Q: The target is a rhodanese-like domain-containing protein from Adhaeribacter.

Its sequence is: MKSLFVNLIFVAMLTVSGCAQSQNSSGGSRQDVNAMQAKELISEDKEMVILDVRTPEEFSEGHVTGATNLDFYAPDFEQQLERLGTTNTYLLYCASGNRSGKAASLMQNKGFKKIINSQAGYKELKQAAVHTK

The starting minibinder is: SLEEKLEELIEIAEKGEMGPEQEEFVEKVIIEIKAKERKEPLSEKARELIKEIRKILIKFVDNPGKPLSEEELRELVRATRELIKELQQ

Structure prediction before any mutation:
């Protein structure tokens, strides 16, 4: 272990250099992404849980294939979050990025480890050719 | 009460005071309408009015800094007044 620190002197460039995204020692991370980045992540990670935090009405009119609807404005939204596993990777989206950004902040405060917030809303994701239904 | 918040919403909308400072209040209205829908069977008319109101309120909170149009404000006031009448029955 301590001999690895001698071998990790070069890691000084990494350890606190990415304090904005220093995930090495903190464990959890949040990443805000655009539509093309979200599409790429959705196609690459089949184990990622996709959360659509829009209303059920919005969800029923069209949503990303495989997404689970978790209405940000449900009176019990936080209780629903507490039932989720905190170690999974989550990608959140809504209509504009506003509701999903607020949801991501709540999830960070609840100890979720890997959170991806799409700044692109549903329409932008669909226009970027993310599969929808 | 939800009715008191709906009356305040009408007042704010009629006075042209729906700005960024009202976003948290509007979010509370959205949540309380959802809670009302869960607790009680509502008339078909009340459900239709709630859908109209929710669309406008969601647009408002989703687009910070972009005001609702005069037409949207008028429709919000109309639908909210009708909803209050439906809830009083």
């Amino acid at each position: 272990m301590k001999s690895l620190f001698v071998n990790l002197i070069f890691v000084a460039m990494l350890t606190v250099s990415g304090c904005a995204q220093s995930q090495n020692s903190s464990g959890g991370s949040r990443q805000d992404v655009n539509a093309m980045q979200a599409k790429e992540l959705i196609s690459e990670d089949k184990e990622m849980v996709i959360l659509d935090v829009r209303t059920p009405e919005e969800f029923s009119e069209g949503h990303v294939t495989g997404a689970t609807n978790l209405d940000f404005y449900a009176p019990d939204f936080e209780q629903q979050l507490e039932r989720l596993g905190t170690t999974n990777t989550y990608l959140l989206y809504c209509a504009s990025g506003n509701r999903s950004g607020k949801a991501a902040s709540l999830m960070q405060n609840k100890g979720f480890k890997k959170i991806i917030n799409s700044q692109a809303g549903y329409k932008e994701l669909k226009q970027a050719a993310v599969h929808t239904k | 009460s939800l009715e008191e918040k709906l009356e305040e919403l009408i007042e704010i909308a009629e006075k042209g005071e729906m700005g960024p400072e009202q976003e948290e209040f509007v979010e509370k209205v959205i949540i309380e309408i959802k809670a009302k829908e869960r607790k009680e069977p509502l008339s078909e008319k009340a459900r239709e009015l709630i859908k109209e109101i929710r669309k406008i309120l969601i647009k408002f909170v989703d687009n910070p800094g972009k005001p609702l149009s005069e037409e949207e404000l008028r429709e919000l006031v109309r639908a909210t007044r009708e909803l209050i009448k439906e809830l009083q029955q």

A: All structures and binding effects here, however believable, are computed rather than measured.

Q: What happens with E27D and K34L, both in the binder's helix 2?

A: This mutant is predicted to bind more weakly than the start, which remains the incumbent. The shorter D27 keeps its hydrogen bond and contact with target Y73 and its salt bridge to target K102. L34 rests against target A74 and P75, but cannot replace lysine's salt bridge to target D71. Elsewhere, binder R54 switches from target E57 to D71, and binder I58 loses touch with Y73. Losing the lysine's charge may be the cause, though the paired edits leave that open.

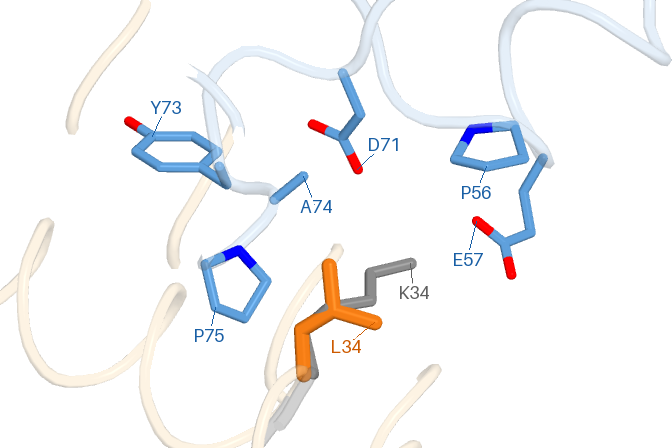
K34L is shown near target D71, Y73, A74 and P75, with the old side chain gray, the new one orange and target residues blue. In every panel, a dashed line is a polar contact in that particular model; a bond that most other predictions lack is treated as absent in the text.

Q: What about D62F, in helix 3?

A: By the model, it is far less likely to bind, and it is dropped. Binder D62 forms a salt bridge with target R99, despite lying near the negative target E58. Phenylalanine removes that charge and adds a bulky ring, which plausibly suits this polar patch poorly. The mutant cannot be placed reliably on the target, so its contacts are unknown.

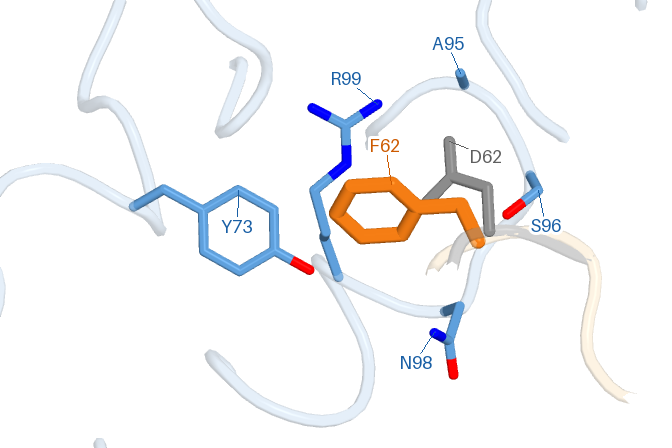
D62F is overlaid on the earlier design's pose, beside target Y73, A95, S96, N98 and R99.

Q: How does K66E, in a binder loop, fare?

A: Predicted binding is about the same, so the incumbent stays. Neither side chain makes lasting contact with the target, which probably explains why even a charge reversal goes unnoticed.

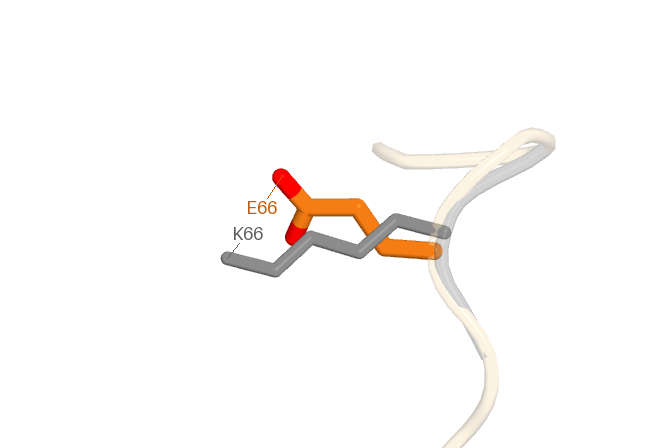
K66E is shown with no target residue close enough to draw.

Q: And D62N, back in helix 3?

A: The mutant is less likely to bind, by the model, and is not kept. Asparagine is close to aspartate in size but neutral. It hydrogen-bonds to target E58 and R99 and touches A95, but the salt bridge is gone. Binder K34 gains contact with target Y73, while binder I31 loses target P75 and binder V61 loses its backbone hydrogen bond to target N98. Together with D62F, this suggests that pairing a negative charge with R99 is worth the repulsion from E58.

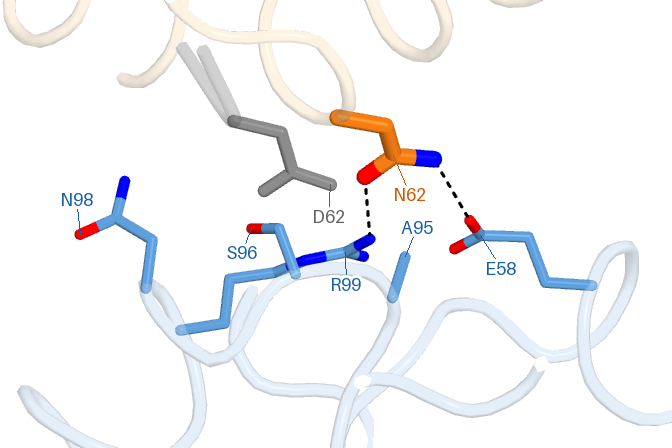
D62N is shown among target E58, A95, S96, N98 and R99.

Q: What does R74K do in the binder's helix 4?

A: It leaves predicted binding essentially unchanged, and the start is still the incumbent. One positive side chain replaces another, and neither engages the target steadily.

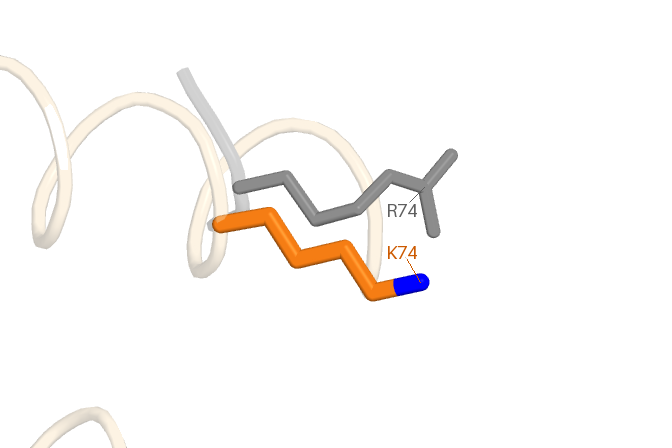
R74K appears alone, with no target residue in drawing range.

Q: What about V61A, in helix 3?

A: This mutant is predicted to bind more tightly and becomes the incumbent. Valine leans on target Y73 and has a backbone hydrogen bond with target N98. Alanine keeps the bond and gives up the ring contact, so the contacts alone do not explain the gain. Perhaps space is tight here, and a smaller side chain lets the helix settle more comfortably. Alanine also generally favors a helix more than valine does.

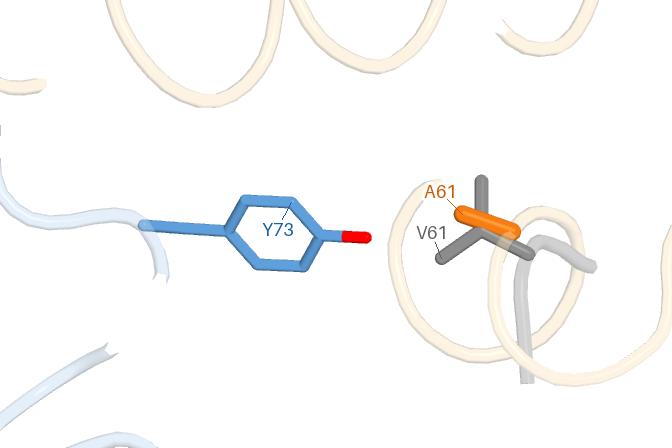
V61A is shown beside target Y73.

Q: With A61 in place, how does K51H in helix 3 do?

A: It is about as likely to bind as the incumbent, by the model, and is not carried forward. Lysine has no stable partner, whereas histidine touches target E57, and binder R54 gains a hydrogen bond to the backbone of target Y73. These additions apparently count for little.

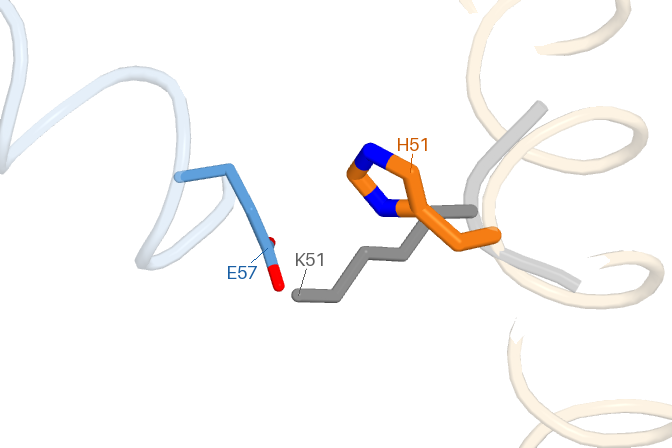
K51H is shown next to target E57.

Q: And A61L?

A: Binding is predicted to be much weaker, so alanine stays. Leucine restores contact with target Y73 and retains the backbone bond to target N98. However, binder helix 2 suffers: E23 loses a salt bridge to target K102, E27 its hydrogen bond to Y73, and A35 a contact with target P75. Alanine, valine and leucine fare progressively worse, suggesting that bulk at 61 disturbs the fit of the neighboring helix.

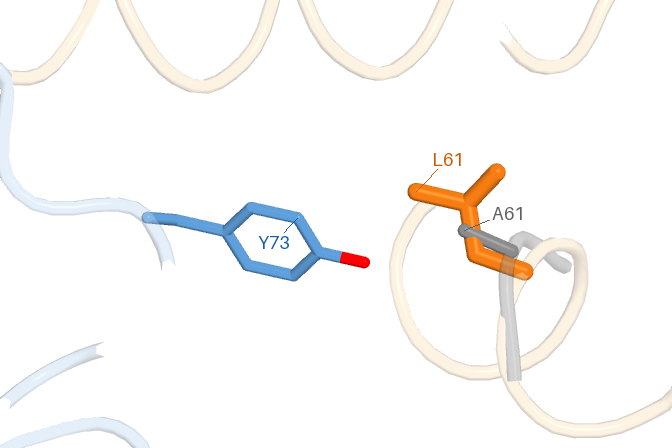
A61L is shown alongside target Y73.

Q: What comes of I30N, in helix 2?

A: The model makes this mutant far less likely to bind, and it is set aside. Asparagine still touches target Y73, as isoleucine does, but binder E27 loses its hydrogen bond to that tyrosine. A polar amide is probably a poor substitute for a hydrocarbon surface against the ring, since it is costly to pull away from water.

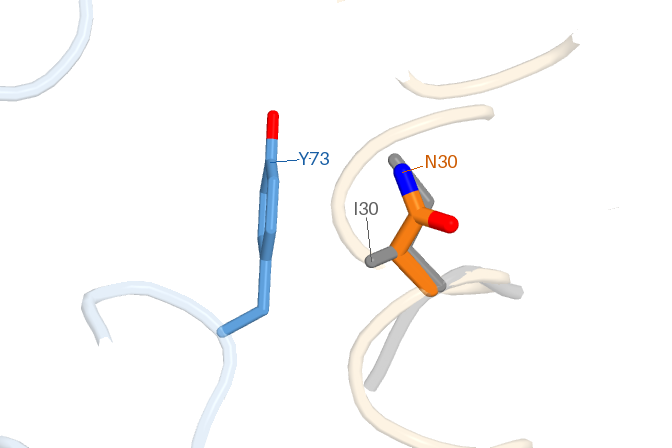
I30N is shown with target Y73.

Q: How about R38K, farther along that helix?

A: There is no appreciable change in predicted binding, and arginine is retained. R38 lies against target P75 and forms a salt bridge with target D76, while lysine only grazes them. Those contacts seem dispensable, at least while a positive charge remains nearby.

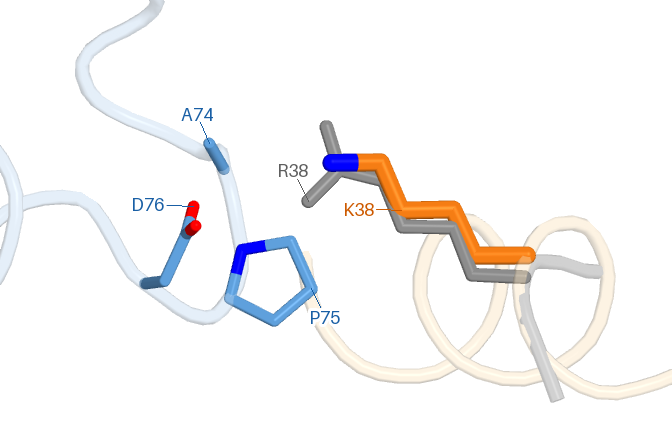
R38K is shown near target A74, P75 and D76.

Q: What does K51L do?

A: Predicted binding holds level, leaving the incumbent as it is. Like histidine, leucine reaches target E57 where lysine makes no regular contact. The two mutants together suggest that merely touching E57 offers little.

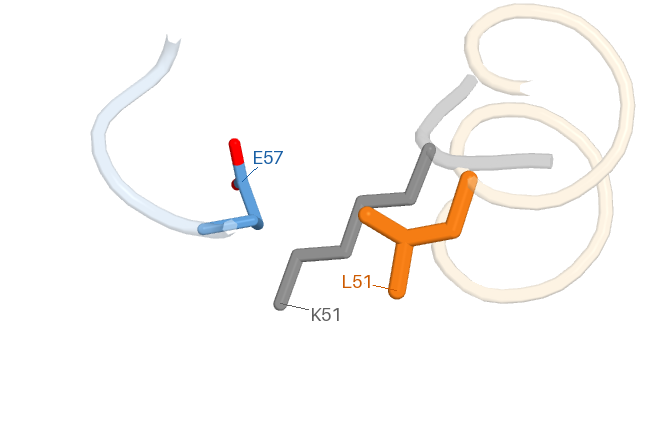
K51L is shown beside target E57.

Q: What about E27D together with N63Y, in the loop after helix 3?

A: The pair is predicted to bind more tightly, and both edits join A61 in the new incumbent. D27 preserves glutamate's interactions with target Y73 and K102. Y63 lies against target S96, where asparagine has no steady partner. Binder D62 also gains a backbone hydrogen bond to S96, and binder E23 gains close contact with K102. The new S96 contacts are an appealing explanation, but neither edit is tested alone, so the credit belongs to the pair.

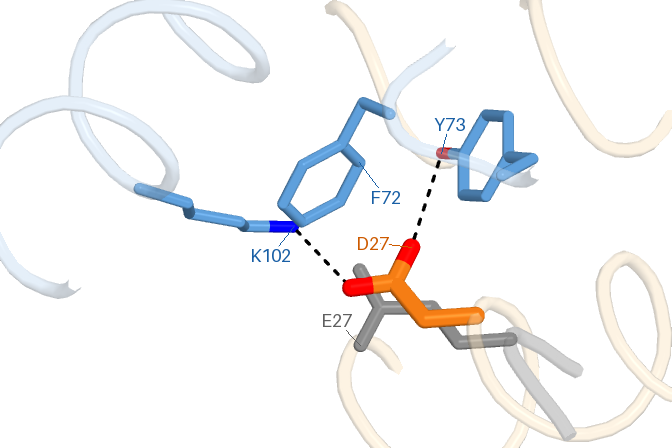
E27D is shown with target F72, Y73 and K102.

Q: How does I58T in the binder's helix 3 compare?

A: It is predicted to bind more weakly, so isoleucine stays. I58 sits against target Y73, whereas the smaller, more polar threonine only brushes Y73 and target R99. Binder D62 also loses its packing against target S96. The likely cost is a thinner hydrophobic cover for the tyrosine ring.

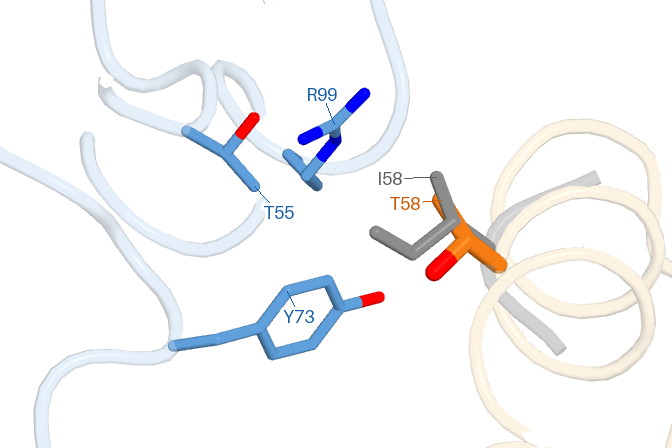
I58T is shown near target T55, Y73 and R99.

Q: And K34D, in helix 2?

A: By the model, this mutant is less likely to bind, and the incumbent stands. Lysine pairs with target D71 and lies along target Y73 and P75. Aspartate keeps the P75 contact, loses Y73 and puts a negative charge beside D71. Attraction turning into repulsion probably accounts for the decline, consistent with the earlier mutant containing K34L, which also lacks this salt bridge.

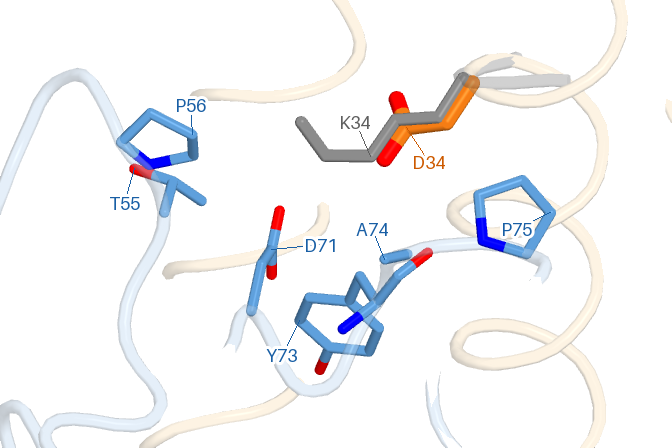
K34D is shown among target D71, Y73, A74 and P75.

Q: What happens with E23R and I31F, both in helix 2?

A: Much weaker binding is predicted, and neither edit is kept. E23 hydrogen-bonds to target N98 and forms a salt bridge with target K102; arginine gives up both and sets a positive charge beside K102. At 31, phenylalanine still meets target Y73 but trades target P75 for F72. Binder R54 gains a salt bridge to target D71 while binder K34 loses its own. Binder D27 also loses its packing against Y73, and binder D62 its backbone bond to target S96. Repulsion and added bulk could each contribute, but their effects cannot be separated.

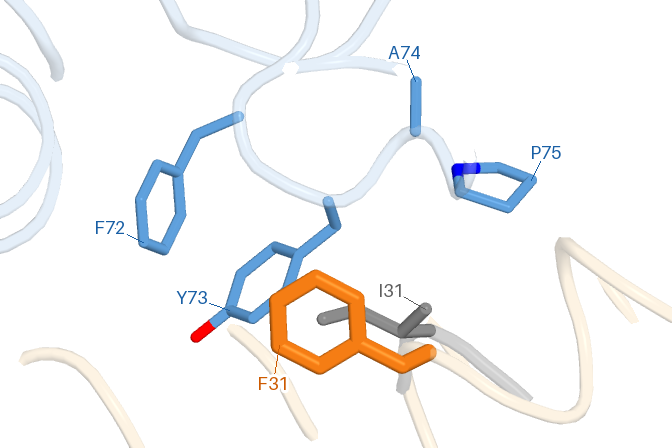
I31F is shown beside target F72, Y73, A74 and P75.

Q: What about I30V in helix 2 with I58D in helix 3?

A: This mutant is far less likely to bind, by the model, so both isoleucines remain. V30 still contacts target Y73, but D58 hardly reaches it, and binder D62 no longer nestles against target S96. The pattern resembles I58T and fits a preference for a hydrophobic side chain at binder 58, although shortening residue 30 may also cost something.

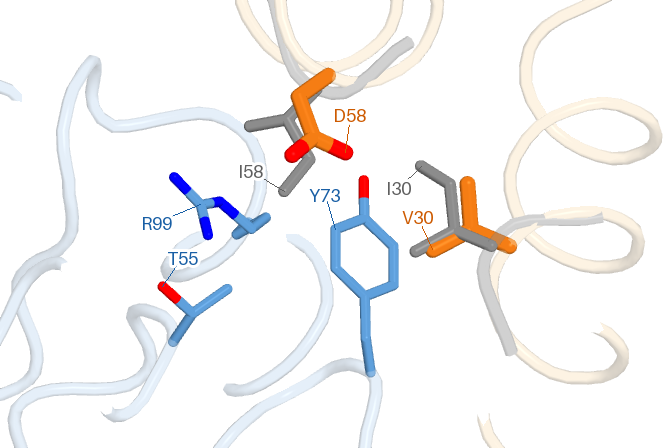
I58D and I30V are shown near target T55, Y73 and R99.

Q: Which design comes out best overall?

A: The incumbent carrying E27D, V61A and N63Y, which is predicted to bind far more tightly than the start, with a confidently modelled interface.

Its sequence is: SLEEKLEELIEIAEKGEMGPEQEEFVDKVIIEIKAKERKEPLSEKARELIKEIRKILIKFADYPGKPLSEEELRELVRATRELIKELQQ

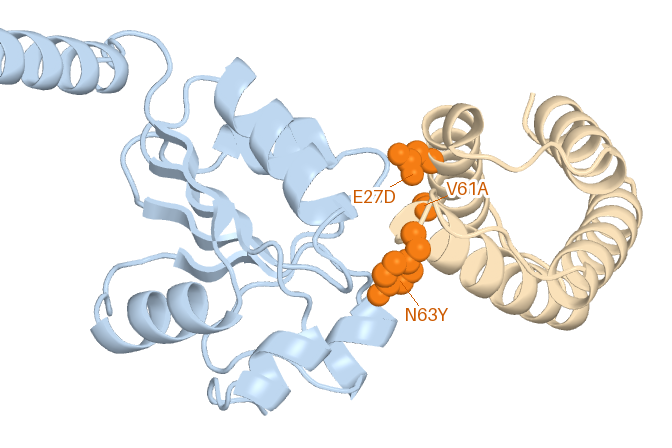
The whole final complex shows the target in pale blue and the binder in pale orange, with the side chains changed by E27D, V61A and N63Y as orange spheres.

Q: What does this target want from a binder?

A: The predictions favor a hydrophobic cradle for target Y73, built from binder isoleucines 30, 31 and 58, with an acidic residue at 27 hydrogen-bonding to the tyrosine. Binder 61 does best small, as alanine, keeping its backbone bond to target N98.

Around that center, they favor complementary charges: binder E23 and D27 facing target K102, binder K34 facing target D71, and binder D62 facing target R99. Binder Y63 against target S96 is favored in combination with D27. Binder 38 accepts arginine or lysine, and the edits tried at 51, 66 and 74 make little difference.

They disfavor bulk at binder 61, polar replacements at 30 or 58, and giving up the positive charge at 34 or the negative charge at 62. Arginine at 23 combined with phenylalanine at 31 is also best avoided.